Researcher: The target is the Sigma-70-like protein from Roseateles toxinivorans.

Target sequence: MRDAGVFDDIASHQAIGADLHQRDLDLLTMEWQGLSTKEISQRTGMTAASVDSRFQRINSRLKCQIRKASAKRAAAQGLLKPG

Starting binder sequence: SLSPEERERRLERIQELVMKAEDLIAEGKKEEALAIRDEIKKIEPSAKEIAFIRRSVEIVLKSGMSPENKQLFIDFADSLIKAYERRLAELRRQ

Here is the predicted structure of the unmutated complex.
Amino acid sequence: MRDAGVFDDIASHQAIGADLHQRDLDLLTMEWQGLSTKEISQRTGMTAASVDSRFQRINSRLKCQIRKASAKRAAAQGLLKPG
Amino acid sequence: SLSPEERERRLERIQELVMKAEDLIAEGKKEEALAIRDEIKKIEPSAKEIAFIRRSVEIVLKSGMSPENKQLFIDFADSLIKAYERRLAELRRQ
């Protein structure tokens, strides 16, 4: 059993998808897929600095400390659809 | 005449401004987004910035924005792309 505690947190953060822009969902999807900053930069055309800066904003909005946690929370909410 | 470092900073600055405009348009803040468009025009985007703007249109089109807000962003991007194209045409005549 994985992530049972994370699902408890998800109930308290219902509707987080309504607050995220499509760019943020795309970034979180790539993070959930395990892409590095360099790979994300190449796919999006964003500089590495822009990728890092945007994830900082995403983390703040999702009340997560790191982008891996943000991606996990978004995935658990069903926001990150495959390709 | 810009150094590689200055070009990278310009790219980063314009990416930040474009993403801010995306957010503002999604939030219905049209006049603030138009001010950002004018700021970007003063910086004068180059090919890399325009490529990013074109990609931003693709992201906006697949988003959940209202058709009105999608069109607003398309107009924002088109204004910047057309300004860039006019500048290229001017340089080629010189």
């Amino acid at each position: 059993m994985r992530d049972a505690g994370v699902f408890d947190d998800i109930a308290s953060h219902q509707a987080i998808g309504a607050d995220l822009h499509q760019r943020d969902l795309d970034l979180l999807t790539m993070e959930w897929q395990g892409l590095s900053t360099k790979e994300i930069s190449q796919r999006t055309g964003m500089t590495a600095a822009s990728v890092d800066s945007r994830f900082q904003r995403i983390n703040s909005r999702l009340k997560c400390q790191i982008r891996k946690a943000s991606a996990k929370r978004a995935a658990a909410q069903g926001l990150l659809k495959p390709g | 005449s810009l150094s590689p470092e200055e070009r990278e900073r310009r790219l980063e600055r314009i990416q930040e401004l474009v993403m801010k405009a995306e957010d503002l348009i999604a939030e219905g803040k049209k006049e603030e987004a138009l001010a950002i468009r004018d700021e970007i025009k003063k910086i004068e985007p180059s090919a890399k910035e325009i490529a990013f703007i074109r990609r931003s249109v693709e992201i906006v089109l697949k988003s959940g924005m209202s058709p009105e807000n999608k069109q607003l962003f398309i107009d924002f991007a088109d204004s910047l792309i057309k300004a860039y194209e006019r500048r290229l045409a001017e340089l080629r005549r010189q």

Modeller: The structures and the changes in binding all come from computation rather than measurement.

Researcher: The binder's E22, in helix 1, forms a salt bridge with the target's R23. I'm curious whether E22W leaves the target bound more firmly than the starting design does.

Modeller: No, far less firmly, the prediction says. The variant has no reliable binding position, probably because tryptophan adds bulk and removes the charge that pairs with the arginine. The starting design remains the current lead.

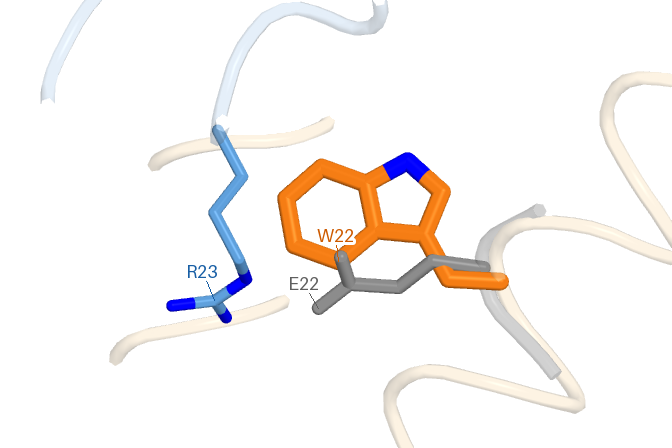
E22W overlaid on the earlier pose beside target R23, with the old side chain gray, the new one orange and target residues blue. Dashes in these pictures mark polar contacts in a single prediction; the description keeps to bonds found in a majority of the models.

Researcher: Binder E8, in helix 1, rests against target T47. Is a variant combining E8M with E22D, at that same salt bridge, worth synthesizing for tighter binding?

Modeller: No, it is predicted to bind far worse, and its placement is uncertain. Aspartate keeps the charge but may be too short to reach target R23, though E8M could also be responsible.

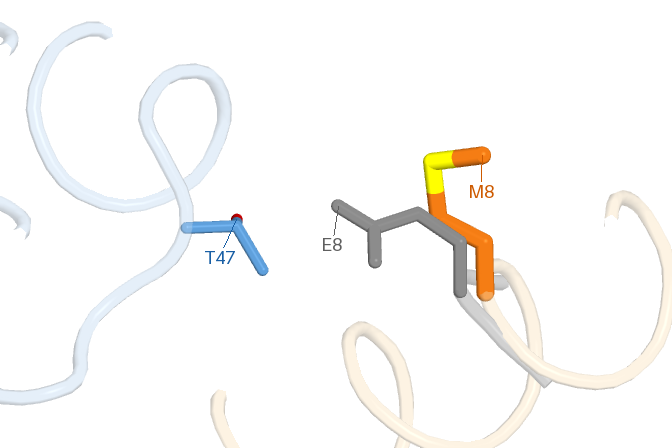
E8M overlaid on the earlier pose, beside target T47.

Researcher: Binder E12, in helix 1, touches target T47 and A49, while S56, in helix 3, hydrogen-bonds to target R23. Is binding better after E12S with S56R, or not?

Modeller: It's predicted to be much worse, with no dependable docking. An arginine replacing the serine could repel and crowd target R23, but the two swaps aren't separated here.

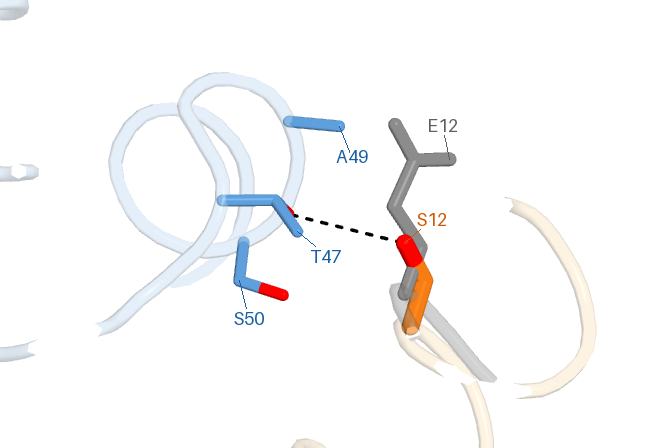
E12S with target T47, A49 and S50.

Researcher: Binder F52, in helix 3, lies against target R23 and M46. Does F52E hold the target more firmly than the current lead?

Modeller: No, far less firmly in the prediction, which finds no convincing complex. The ring probably covers the methionine and the arginine's hydrocarbon stem, a job that suits a carboxylate poorly.

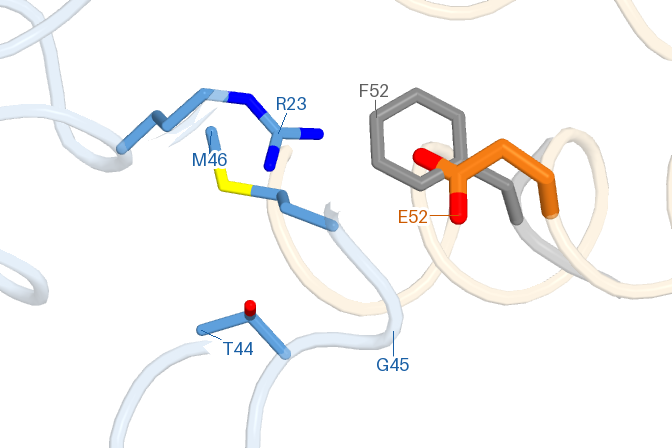
F52E overlaid on the earlier pose, near target R23 and M46.

Researcher: Binder R55, in helix 3, touches target T44 and hydrogen-bonds to the backbone of R43 and T44. Is R55F worth making together with E8K, at the contact with target T47?

Modeller: No, far weaker binding is expected, and no clear pose emerges. Phenylalanine's side chain cannot donate those hydrogen bonds, although the charge reversal at binder position 8 may also matter.

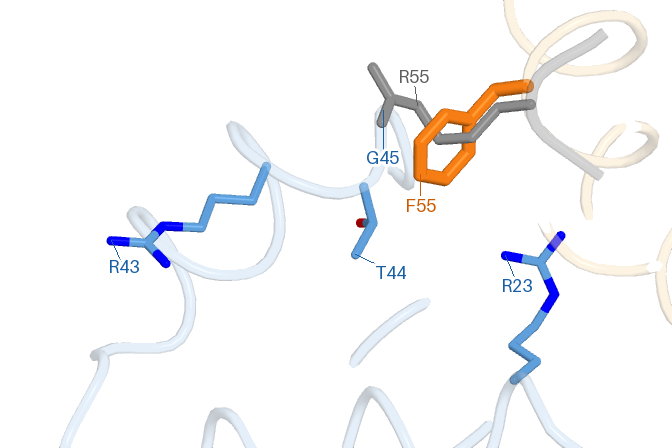
R55F with target R23, R43, T44 and G45.

Researcher: Binder D23, in helix 1, forms a salt bridge with target R54. Is binding better after D23I plus R55I, which replaces the arginine that grips the target backbone?

Modeller: No, it's computed to be far worse, without a trustworthy placement. Both swaps trade polar partners for hydrocarbon, so either could explain the loss.

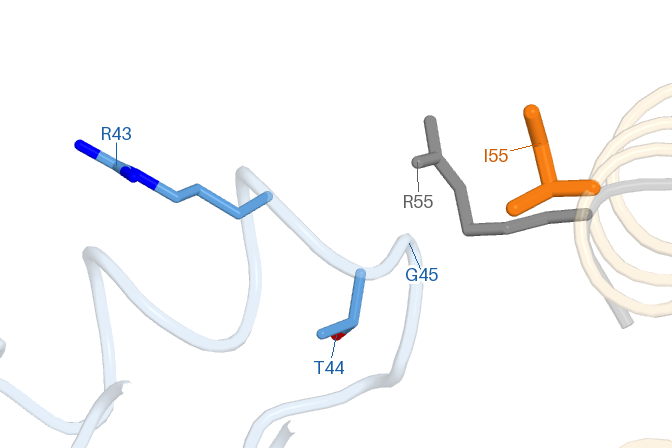
R55I overlaid on the earlier pose, near target R43, T44 and G45.

Researcher: I'd appreciate your insight on F52K, replacing the binder's ring against target R23 and M46. Is the target held more firmly?

Modeller: No, much less firmly by prediction, and the bound arrangement is unresolved. Lysine lacks the flat nonpolar face and may also repel target R23.

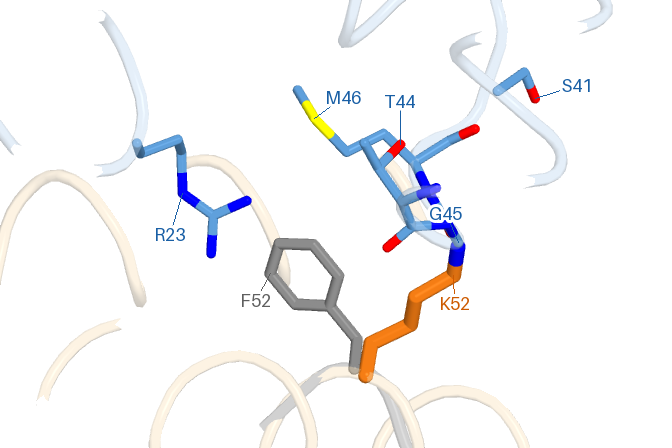
F52K overlaid on the earlier pose, near target R23, S41 and M46.

Researcher: Is F52Q, putting a neutral side chain at that same contact, worth synthesizing?

Modeller: No, it is predicted to bind far worse, again with no settled pose. Acidic, basic and neutral polar replacements all lose, which points to the missing ring more than to charge.

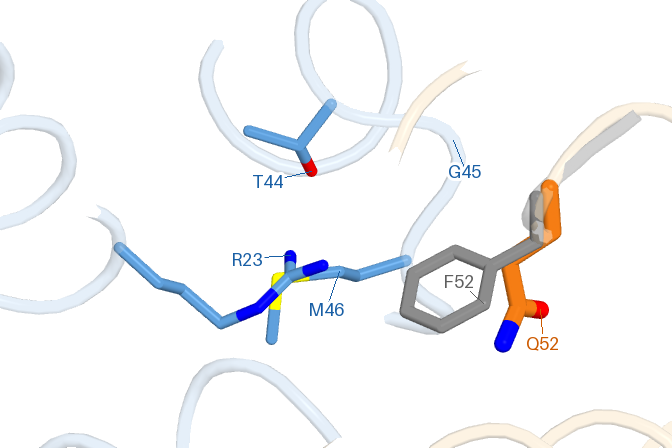
F52Q overlaid on the earlier pose, near target R23 and M46.

Researcher: Binder K62, in helix 3, touches target Q22 and forms a salt bridge with target D26. Is binding better with K62A and the ring swap F52D, or not?

Modeller: It's far worse as modelled, and the contacts can't be assigned. Losing the ring is probably enough to explain that, so this says little about K62A.

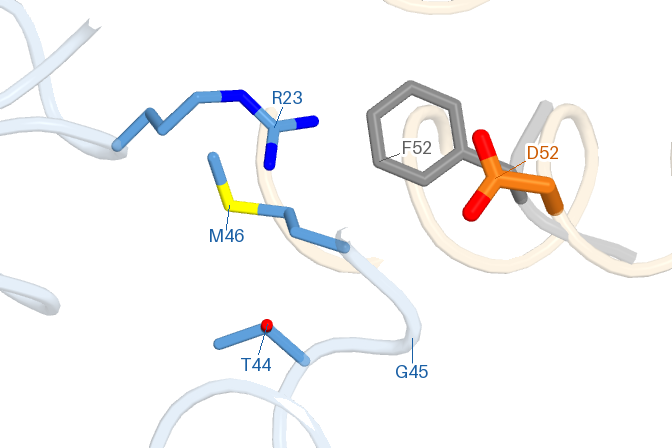
F52D overlaid on the earlier pose, near target R23 and M46.

Researcher: Binder Q15, in helix 1, touches target M46 and hydrogen-bonds to target S50 and the backbone of G45 and T47. Does Q15L give a firmer hold?

Modeller: No, the predicted hold is far weaker, with no reliable docking. Glutamine's amide both donates and accepts hydrogen bonds, which likely anchors this target loop in a way leucine cannot.

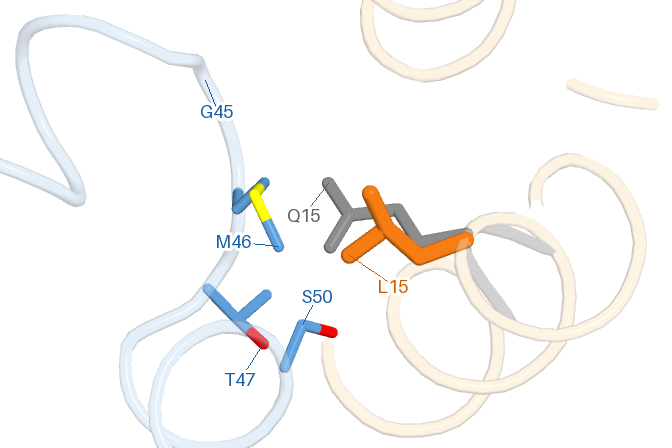
Q15L overlaid on the earlier pose, near target G45, M46, T47 and S50.

Researcher: Binder L11, in helix 1, sits against target T47. Is the L11F variant worth making if I want tighter binding?

Modeller: Probably not; predicted binding looks about the same. Phenylalanine keeps that contact. Binder E27 now touches and hydrogen-bonds to target H21, and binder F52 reaches target G45, but binder R55 loses its packing and hydrogen bond with target T44. These shifts may cancel out, and the swap isn't kept.

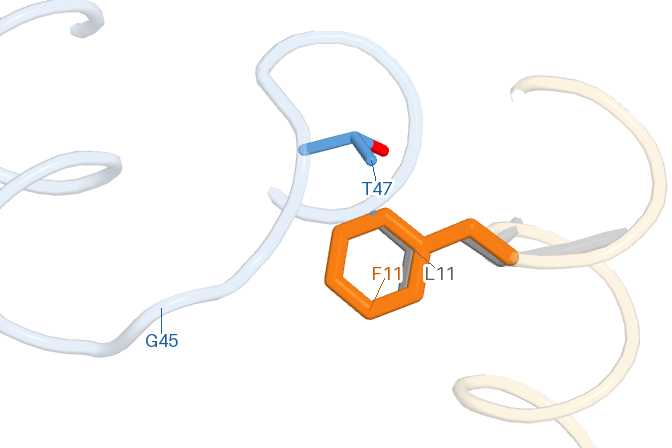
L11F with target G45 and T47.

Researcher: Is binding better after E22Y, which replaces the binder glutamate paired with target R23?

Modeller: No, it's predicted to be far worse, with no well-defined complex. As with tryptophan, an aromatic ring seems a poor substitute for the salt bridge.

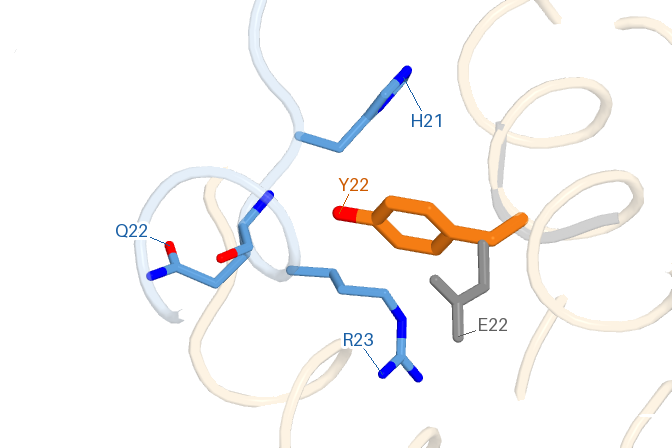
E22Y overlaid on the earlier pose, near target H21, Q22 and R23.

Researcher: Binder I59, in helix 3, leans on target Q22 and R23, and binder E12 on target T47 and A49. I'm curious whether E12Y with I59N binds the target more firmly.

Modeller: Yes, more firmly in the prediction, and this variant becomes the current lead. Y12 lies against target A49 and S50, while N59 keeps the contact with target R23. Binder E16 gains hydrogen bonds to target S50 and S53, and binder D23 gains a salt bridge to target R61, although binder K62 loses its bridge to target D26. Helix 1 may be seated better, but neither swap can take the credit alone.

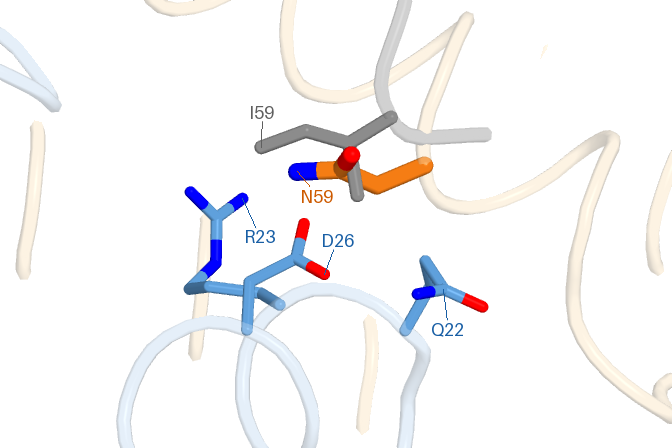
I59N with target Q22, R23 and D26.

Researcher: In this new lead, binder E22 still pairs with target R23. Is E22Y worth synthesizing on this background?

Modeller: No, it is again expected to bind far worse, and its position on the target is unclear. The new contacts apparently cannot make up for losing that charge pair.

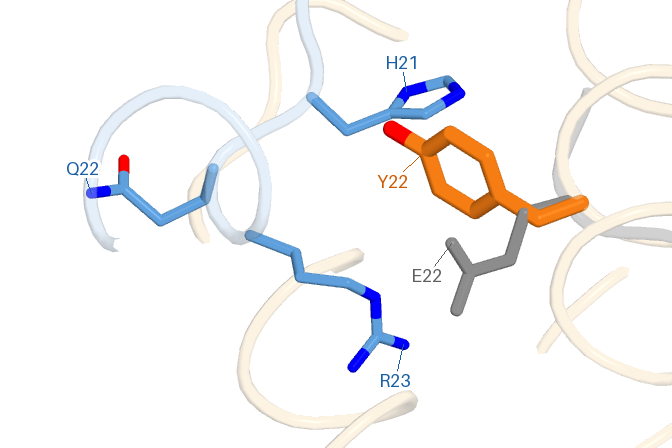
E22Y overlaid on the current lead's pose, near target H21, Q22 and R23.

Researcher: Binder R55 now touches target T44 and hydrogen-bonds to its backbone. Is binding better after R55Y, or not?

Modeller: It's computed to be far worse. The tyrosine makes no lasting contact with the target. Binder Q15 also stops packing against target S50, and binder D23 loses its bridge to target R61, so the disturbance seems to spread to helix 1.

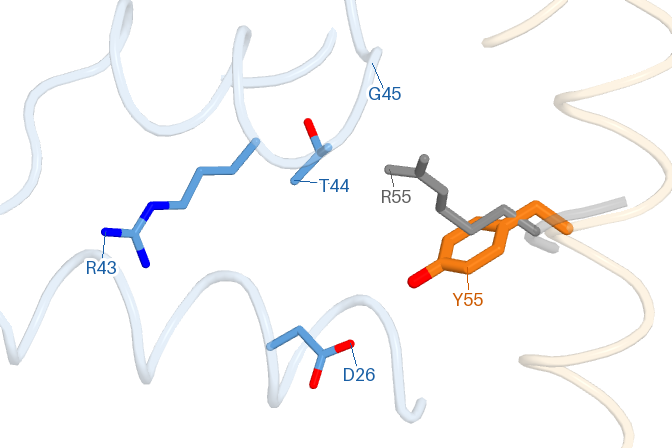
R55Y with target D26, R43, T44 and G45.

Researcher: Binder M65, in a loop, only grazes target H21. Does M65F leave the target more firmly bound than the current lead does?

Modeller: Yes, more firmly as modelled, so M65F is carried forward. The phenylalanine settles against target H21, plausibly because a rigid ring meets histidine better than a flexible chain does. Binder S63 gains a hydrogen bond to the backbone of target Q22. Binder R55 loses its own to the T44 backbone, so that bond alone probably doesn't explain the R55Y result.

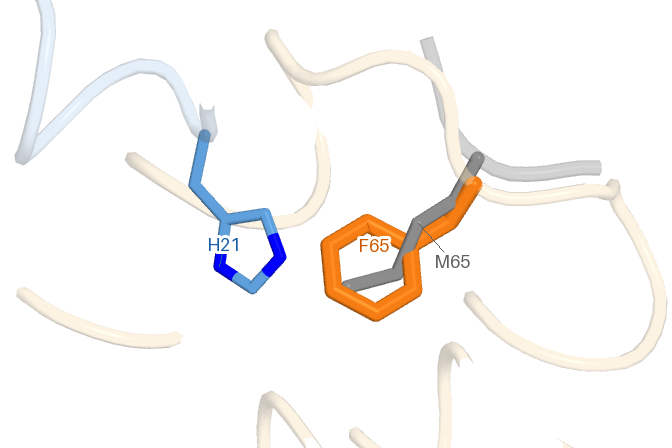
M65F with target H21.

Researcher: Binder Y12 lies against target A49 and S50. Is the Y12G variant worth making for tighter binding?

Modeller: Probably not; predicted binding is essentially unchanged, so the tyrosine stays. Glycine's backbone hydrogen-bonds to target S50. Either that compensates for the ring, or the ring contributes little.

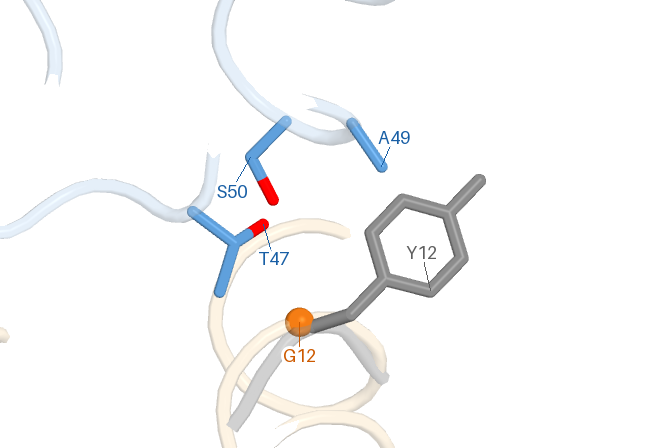
Y12G with target T47, A49 and S50.

Researcher: Binder L11 touches target T47, and binder D23 now forms salt bridges with target R54, R57 and R61. Is binding better after L11N with D23I?

Modeller: No, it's predicted to be far worse, with no credible bound arrangement. Taking the acid away from an arginine cluster is a likely cause, but D23I never appears alone, and L11N may also weaken packing.

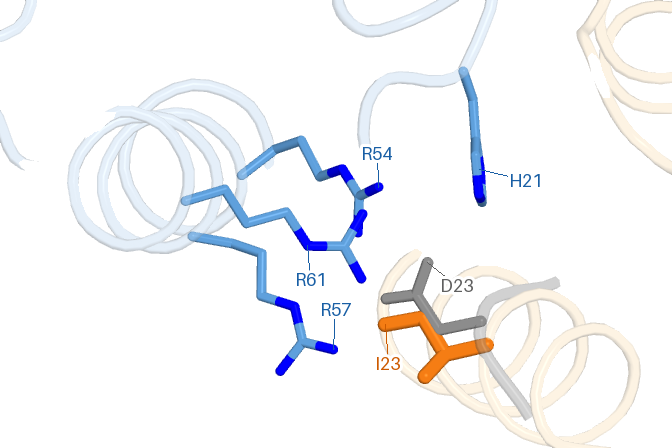
D23I overlaid on the earlier pose, near target H21, R54, R57 and R61.

Researcher: Which design comes out best overall?

Modeller: The one carrying E12Y, I59N and M65F. It is predicted to bind far better than the start, and its interface is modelled with confidence.

Final binder sequence: SLSPEERERRLYRIQELVMKAEDLIAEGKKEEALAIRDEIKKIEPSAKEIAFIRRSVENVLKSGFSPENKQLFIDFADSLIKAYERRLAELRRQ

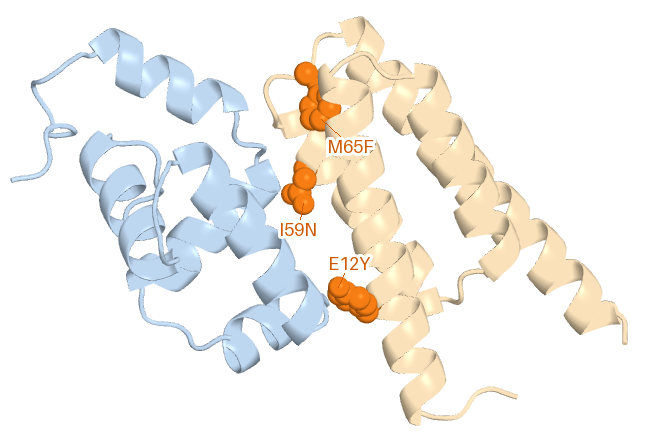
The final complex, with the target pale blue, the binder pale orange and side chains that differ from the start as orange spheres.

Researcher: So what does this target want from a binder?

Modeller: The predictions favor acids on helix 1 facing the target's arginines: binder E22 for target R23 and, on less direct evidence, binder D23 for target R54, R57 and R61. They also favor hydrogen-bonding side chains, with binder Q15 holding the target's G45 to T47 loop and binder E16 reaching target S50 and S53.

Phenylalanine is preferred at binder position 52, over target R23 and M46, and at position 65, against target H21. Binder S56 and N59 add compact polar side chains around target R23, though their separate contributions are unknown. Binder positions 11 and 12 look more forgiving, accepting phenylalanine and glycine respectively.

The predictions argue against aromatics at binder position 22, leucine at 15, and polar or charged residues at 52. They also favor keeping binder R55: it isn't among the final design's clear contacts, yet every variant that replaces it is predicted to bind far worse.